The target was a STAS/SEC14 domain-containing protein from Pseudomonadota.

Target sequence: MSSELDILIAPHPAGLRVRVRGEGSLENTIAYWQAILAEVRTSLRKPGGVLLIDEMSGDPLSAGQWQSLVEAMRGQGLEQVRIAHVKPQGLQLVEYCQIYASEAGLDAQVFEDEGQADLWLRHGER

Starting minibinder sequence: PSILERQILALEAEKVAIGDANRTGSKAANFRRIKLSDDHVRRIKIREDAINVLREELKALNS

Predicted starting complex, target first:
């Protein structure tokens, strides 16, 4: 039945803070990443980082789904953008994102705690 | 750009337009909210799938 994907995009000292809510389907995940890409591409000043607060529900995407998703992001403008992917109470639900992002040359890490993600975005090595 | 490259660029622009048409923002708060129905999400997915096919064709032609 109809579900609503809700994406909130706001300023952050390191770039953008993005909160996503909805069913954690592949289709919704593609859609919210496309929204993030569009915001990065149209910003007057390209953000150095994205703090992604992932409040999506449901079962995890498979390793293959994450791999395909991350590979599709290659070359689309995120290579110079540090990504902190926060998944409260469910780091293992997004663990493949970090692995495949690294293989695609993207600078991304996953966290359960927004505060630690924020510190990494602003001060972390790499 | 090649015919395939122009097709990819057009599809990318259409995906952006779907998000833009569903964007609301607070002028005072300097933030944006995007709310997408299942139909909008499906339309984005279809275009992403088409782009991936075209990218594979382009890669094959350039190999």
């Amino acid at each position: 039945m109809s579900s609503e994907l809700d994406i909130l995009i706001a300023p952050h000292p390191a770039g953008l803070r993005v909160r996503v809510r909805g069913e954690g389907s592949l289709e919704n995940t593609i859609a919210y990443w496309q929204a993030i890409l569009a915001e990065v591409r149209t910003s007057l000043r390209k953000p150095g980082g994205v703090l992604l607060i992932d409040e999506m529900s449901g079962d995890p995407l498979s390793a293959g789904q994450w791999q395909s998703l991350v590979e599709a992001m290659r070359g689309q403008g995120l290579e110079q953008v540090r990504i902190a992917h926060v998944k409260p109470q469910g780091l293992q639900l997004v663990e493949y994102c970090q692995i495949y992002a690294s293989e695609a040359g993207l600078d991304a890490q996953v966290f359960e705690d927004e505060g630690q993600a924020d510190l990494w975005l602003r001060h972390g090595e790499r | 750009p090649s015919i395939l490259e122009r097709q990819i660029l057009a599809l990318e622009a259409e995906k952006v337009a779907i998000g833009d048409a569903n964007r609301t923002g607070s002028k005072a708060a300097n933030f944006r909210r995007i709310k997408l129905s299942d139909d909008h999400v499906r339309r984005i997915k279809i275009r992403e799938d088409a782009i991936n096919v075209l990218r594979e064709e382009l890669k094959a032609l350039n190999s």

All structures and binding outcomes described here were computed, and none was measured.

Trial 1 made the substitution Glu48Tyr in the binder's second helix. The variant's predicted affinity rose above that of the starting design, and it became the incumbent. Glu48 had rested against target Ile30 and hydrogen-bonded to target Gln34. The tyrosine gave up that bond, kept Ile30 and also reached target Ala72, suggesting that an aromatic ring suited this largely nonpolar patch better than a carboxylate.

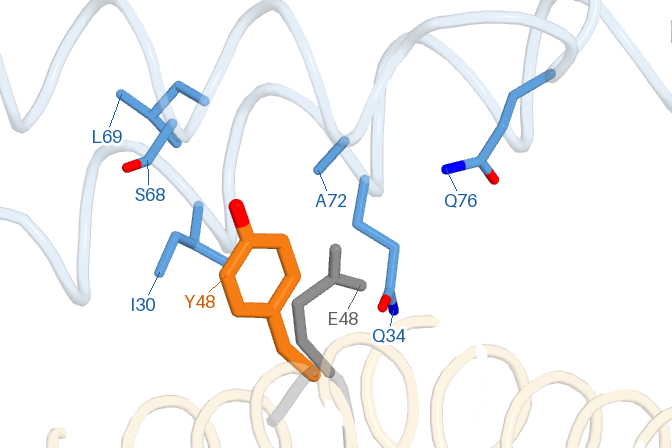
Glu48Tyr near target Ile30, Gln34, Leu69 and Ala72, with the old side chain in gray, the new one in orange and target residues in blue. Only one of the repeated predictions is pictured each time, with dashes for its possible hydrogen bonds; the discussion ignores those that don't recur across predictions.

Trial 2 tested Asp38Glu in the same helix. The variant behaved in the model as a binder equivalent to the incumbent and was not kept. Asp38 had only grazed target Ser2 and Ser3. The longer glutamate hydrogen-bonded to Ser3 but also came near target Glu23, where charge repulsion may have cancelled the gain.

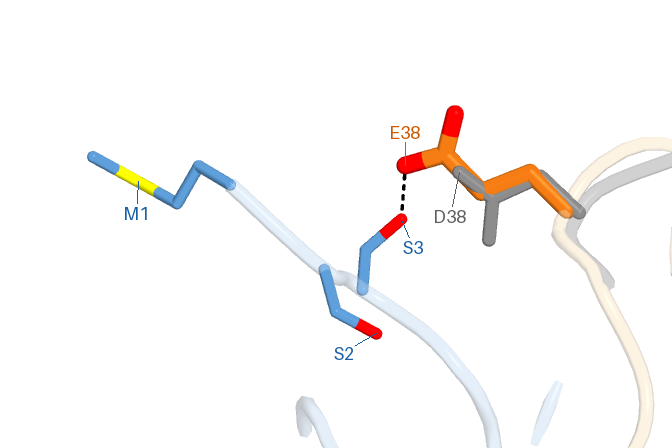
Asp38Glu beside target Met1, Ser2 and Ser3.

Trial 3 introduced Lys15Ile in the binder's first helix. In simulations of the complex, the variant was predicted to bind more favorably than the incumbent, which it replaced. Lys15 had both touched and hydrogen-bonded to target Gln34, whereas isoleucine kept only the packing. A compact nonpolar side chain apparently served better here than a flexible, charged one.

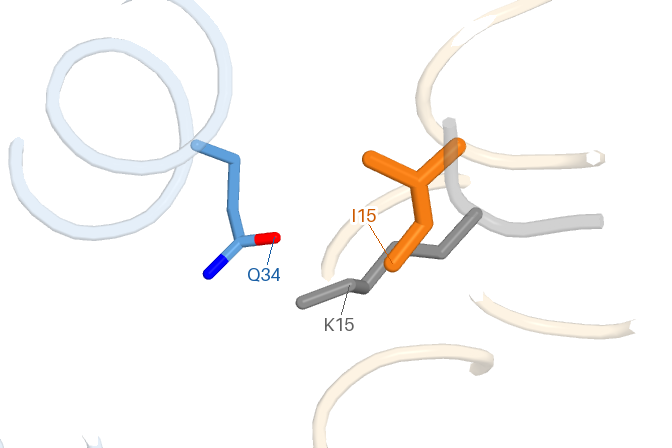
Lys15Ile beside target Gln34.

Trial 4 combined Arg32Gln and Lys35Leu in the binder's strand. Predicted affinity sank far below the incumbent's, and both were dropped. Arg32 had paired its backbone with target Ile9 and formed a salt bridge with target Glu39, while Lys35 had lain against target Glu4 and Asp6. The variant could not be placed reliably on the target, so there were no new contacts to explain the loss, and neither substitution could be singled out.

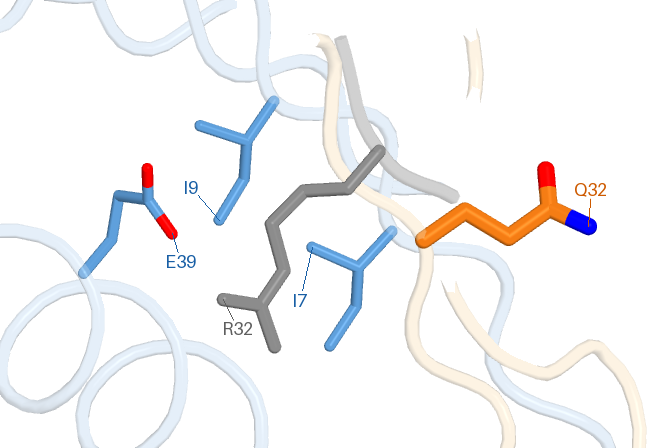
Arg32Gln with target Ile7, Ile9 and Glu39.

Trial 5 returned to the second helix with Tyr48Met. The modelled variant behaved as a compromised binder, so tyrosine stayed. In the incumbent, the ring touched target Ile30, Gln34 and Ala72, and methionine retained only Ile30 and Gln34. New contacts elsewhere, including a hydrogen bond from binder Arg55 to the target Ala72 backbone, did not compensate. The ring's breadth and rigidity probably mattered as well as its nonpolar character.

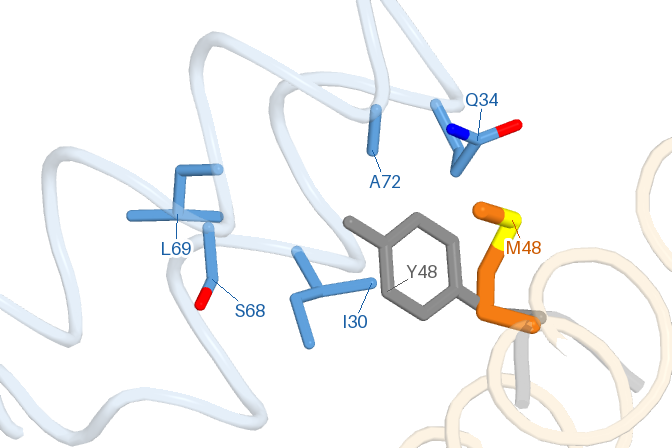
Tyr48Met among target Ile30, Gln34, Leu69 and Ala72.

Trial 6 placed Lys35Asn in the strand. The variant was computed to bind about as favorably as the incumbent and was set aside. Lysine had packed against target Glu4 and Asp6, which the shorter asparagine only brushed, while binder Ile44 gained contact with target Gln34. Despite the acidic neighbors, a positive charge seemed dispensable here.

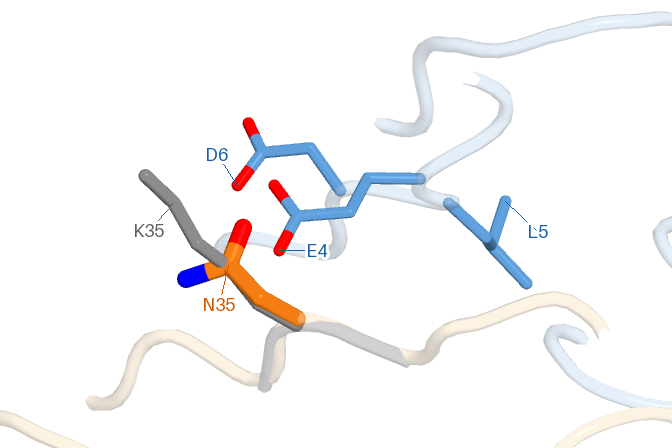
Lys35Asn opposite target Glu4, Leu5 and Asp6.

Trial 7 paired Ile15Gln in the first helix with Asp38Gln in the second. The variant's computed affinity fell below the incumbent's, and neither was retained. Gln15 made only glancing contact with target Gln34, where isoleucine had packed. Position 38 exchanged a hydrogen bond to target Ser2 for bonds to target Asn28 and the Ser3 backbone. Looser packing at position 15 may have outweighed these bonds, although the effects were not separated.

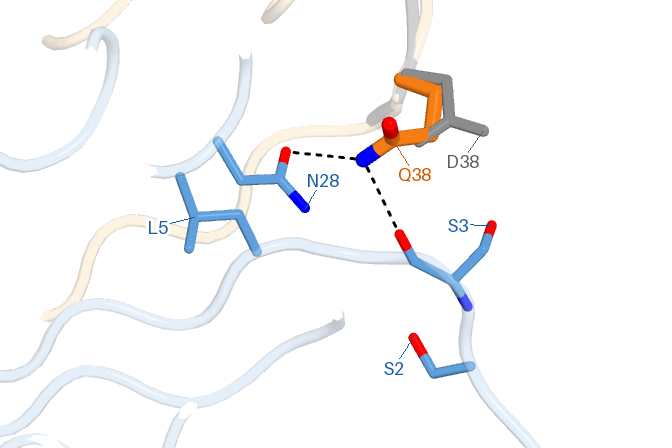
Asp38Gln near target Ser2, Ser3, Leu5 and Asn28.

Trial 8 changed the strand with Arg32Val and Ile34Phe. The variant was predicted to behave much like the incumbent, which remained in place. Both positions kept their backbone hydrogen bonds, to target Ile9 and Ile7 respectively. Valine lacked the salt bridge to target Glu39, phenylalanine added packing against target Ile7 and Ala35, and binder Phe31 lost touch with target Ala10. These changes may have balanced, or each may have mattered little.

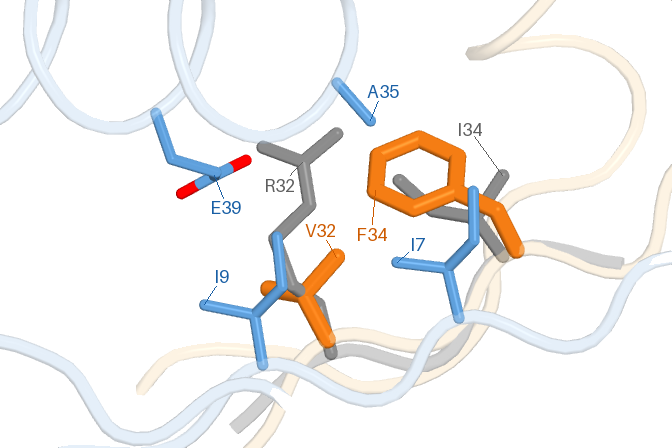
Arg32Val and Ile34Phe with target Ile7, Ile9, Ala35 and Glu39.

Trial 9 tested Ile15Tyr in the first helix. In the simulated complex, the variant was predicted to bind far less favorably than the incumbent and was discarded. Tyrosine packed against target Gln34 as isoleucine had, and even added a hydrogen bond to it, so the contacts did not explain the drop. The ring may simply have been too bulky for this site.

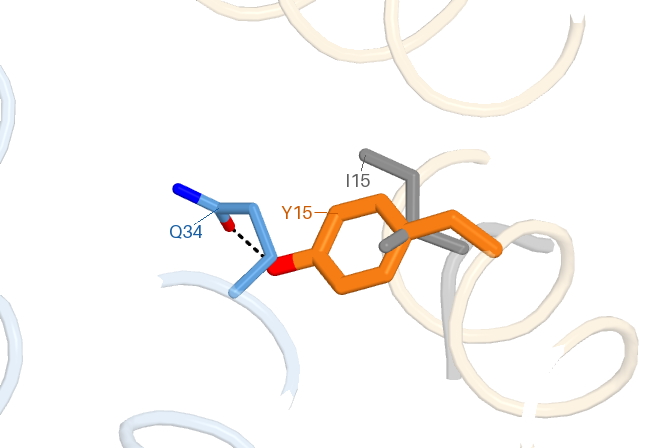
Ile15Tyr beside target Gln34.

Trial 10 made Asn52Ile, further along the second helix. Predicted affinity stayed level with the incumbent's, and the substitution was not adopted. Both side chains only skimmed target Ala72, which probably left the more hydrophobic one little surface to bury. Binder Arg55 gained a hydrogen bond to the backbone of that alanine without evident benefit.

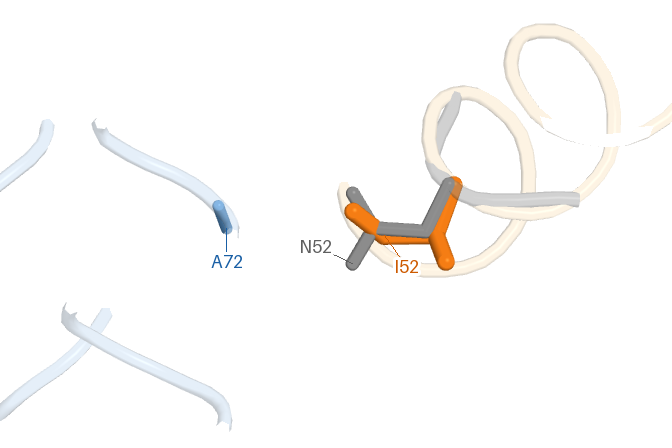
Asn52Ile near target Ala72.

Trial 11 introduced Tyr48Asp in the same helix. The variant behaved as a weaker binder in the model, and tyrosine again stayed. Aspartate touched target Ile30 and hydrogen-bonded to Gln34, much like the original glutamate, but did not reach Ala72. Binder Phe31 also lost contact with target Ala10. A small, charged group appeared to be a poor replacement for the ring on this patch.

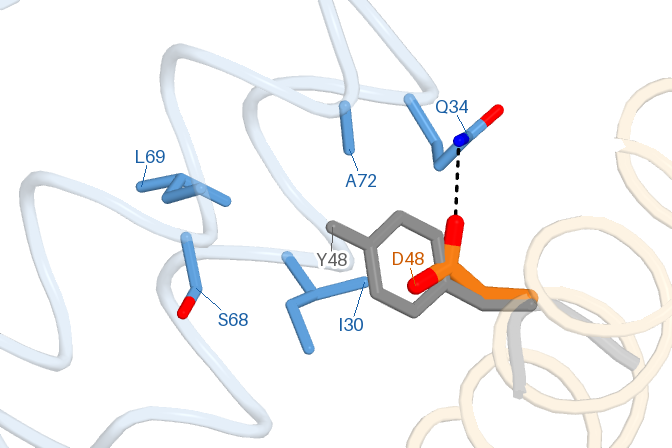
Tyr48Asp among target Ile30, Gln34, Leu69 and Ala72.

Trial 12 put Lys35Arg in the strand. Simulated binding was about as favorable as the incumbent's, so lysine remained. Arginine preserved the positive charge and the contact with target Glu4 but no longer lay against Asp6. Together with the asparagine result, this suggested a position tolerant of different polar side chains.

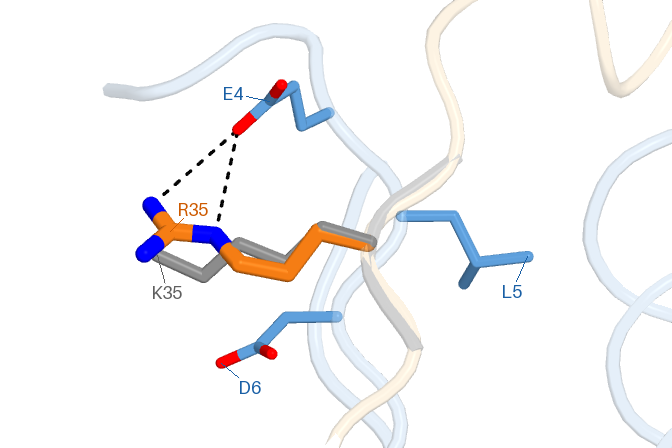
Lys35Arg opposite target Glu4, Leu5 and Asp6.

Trial 13 tested Phe31Leu in the loop before the strand. The variant's expected affinity roughly matched the incumbent's, and it was not carried forward. Phenylalanine had rested on target Ala10, and leucine touched both Leu8 and Ala10. An aliphatic side chain seemed to cover this nonpolar surface as well as an aromatic one.

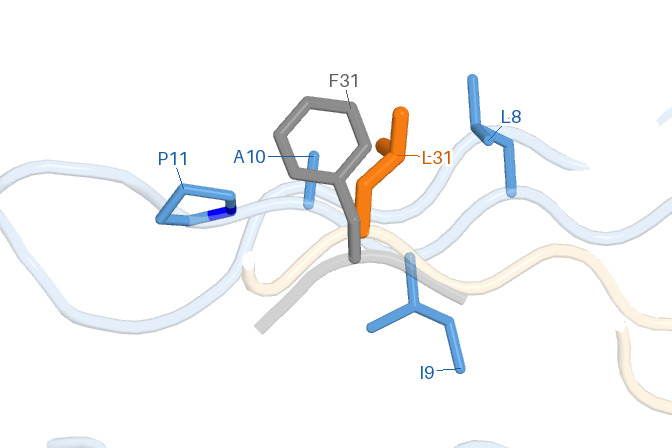
Phe31Leu with target Leu8, Ile9, Ala10 and Pro11.

Trial 14 made the loop substitution Lys27Ile. In the model, the variant behaved as the incumbent's equal and was not kept. Lysine had formed a salt bridge with target Glu39, whereas isoleucine had no lasting contact with the target. That bridge probably contributed little, as is common for ion pairs exposed to water.

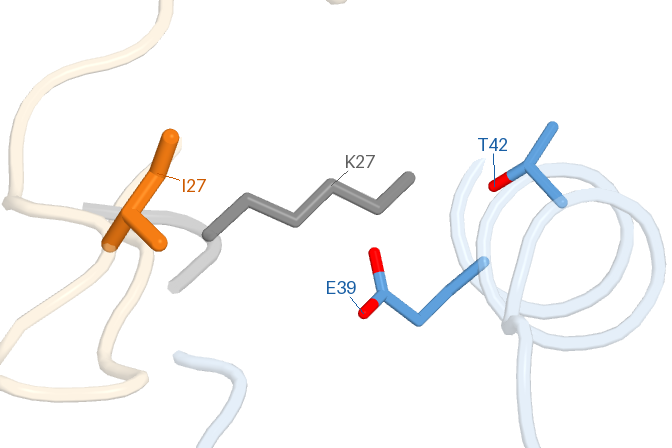
Lys27Ile with target Glu39 and Thr42.

Trial 15 combined Arg32Gly in the strand with Asn52Gln in the second helix. In simulations, the variant was predicted to bind more favorably than the incumbent, and both substitutions were carried forward. Glycine kept the backbone pairing with target Ile9 but lost the salt bridge to target Glu39, while Gln52, like asparagine, scarcely reached target Ala72. Elsewhere, binder Arg23 formed a salt bridge with Glu39, and binder Asn30 hydrogen-bonded to that glutamate and shifted from target Pro11 to Leu16. Binder Tyr48 lost its contact with Ala72. Glycine may have let the adjoining loop settle differently, but neither substitution was tested alone.

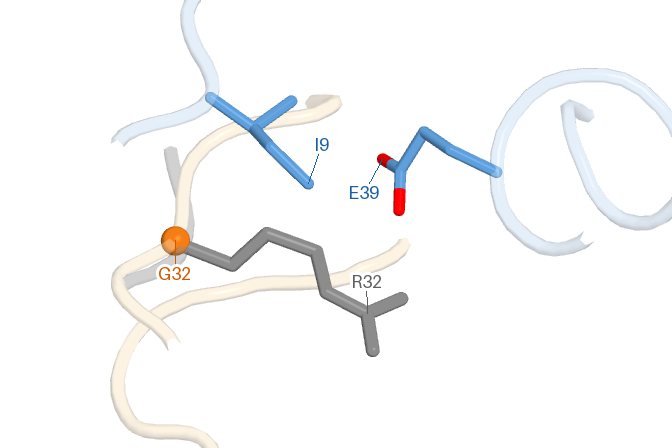
Arg32Gly with target Ile9 and Glu39.

Trial 16 paired Leu36Ser in the strand with Ile44Met in the second helix. Predicted affinity fell far below the incumbent's, and both were rejected. Leu36 had engaged target Leu5 through both backbone and side chain, and Ile44 had sat against target Ala31. No dependable bound arrangement emerged for the variant. Disrupted nonpolar packing was a plausible cause, but it could not be assigned to either position.

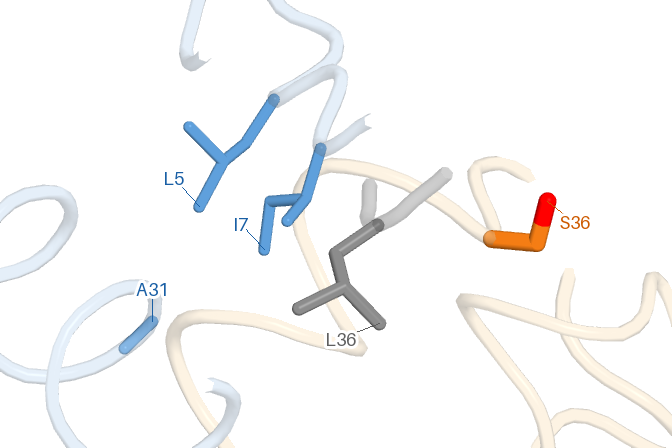
Leu36Ser near target Leu5, Ile7 and Ala31, with the variant laid onto the earlier design's pose.

The best design overall came from trial 15 and carried Lys15Ile, Arg32Gly, Glu48Tyr and Asn52Gln. It was predicted to bind far better than the start, with a confidently modelled interface.

Final sequence: PSILERQILALEAEIVAIGDANRTGSKAANFGRIKLSDDHVRRIKIRYDAIQVLREELKALNS

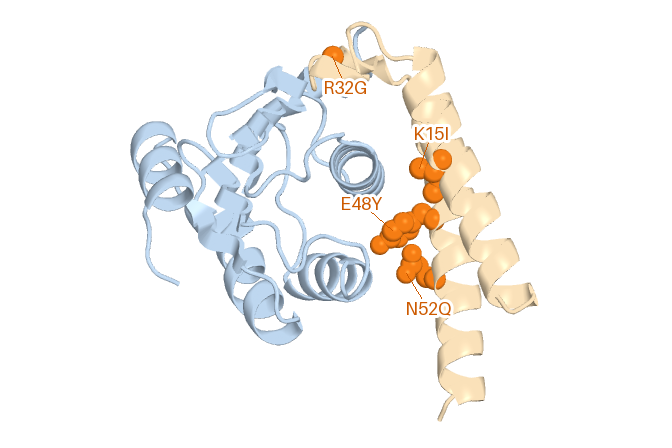
The whole final complex, with the target in pale blue, the binder in pale orange and the side chains that differ from the start as orange spheres.

Taken together, the predictions favored a binder strand whose backbone at positions 32, 34 and 36 paired with target Ile9, Ile7 and Leu5, alongside helices covering target Ile30, Ala31 and Gln34. The clearest side-chain preferences on the binder were a compact nonpolar isoleucine at 15 and an aromatic tyrosine at 48. Nonpolar Leu36 and Ile44 appeared worth preserving, and Gly32 with Gln52 was favored as a pair. Binder positions 27, 31, 35, 38 and 52 tolerated the single substitutions tried, and neither Lys27 nor Arg32 was essential as a partner for target Glu39. The predictions argued against lysine and especially tyrosine at 15, acidic residues or methionine at 48, and the pairs Gln15 with Gln38, Gln32 with Leu35, and Ser36 with Met44. Around target Gln34, they favored well-fitted packing over additional hydrogen bonds.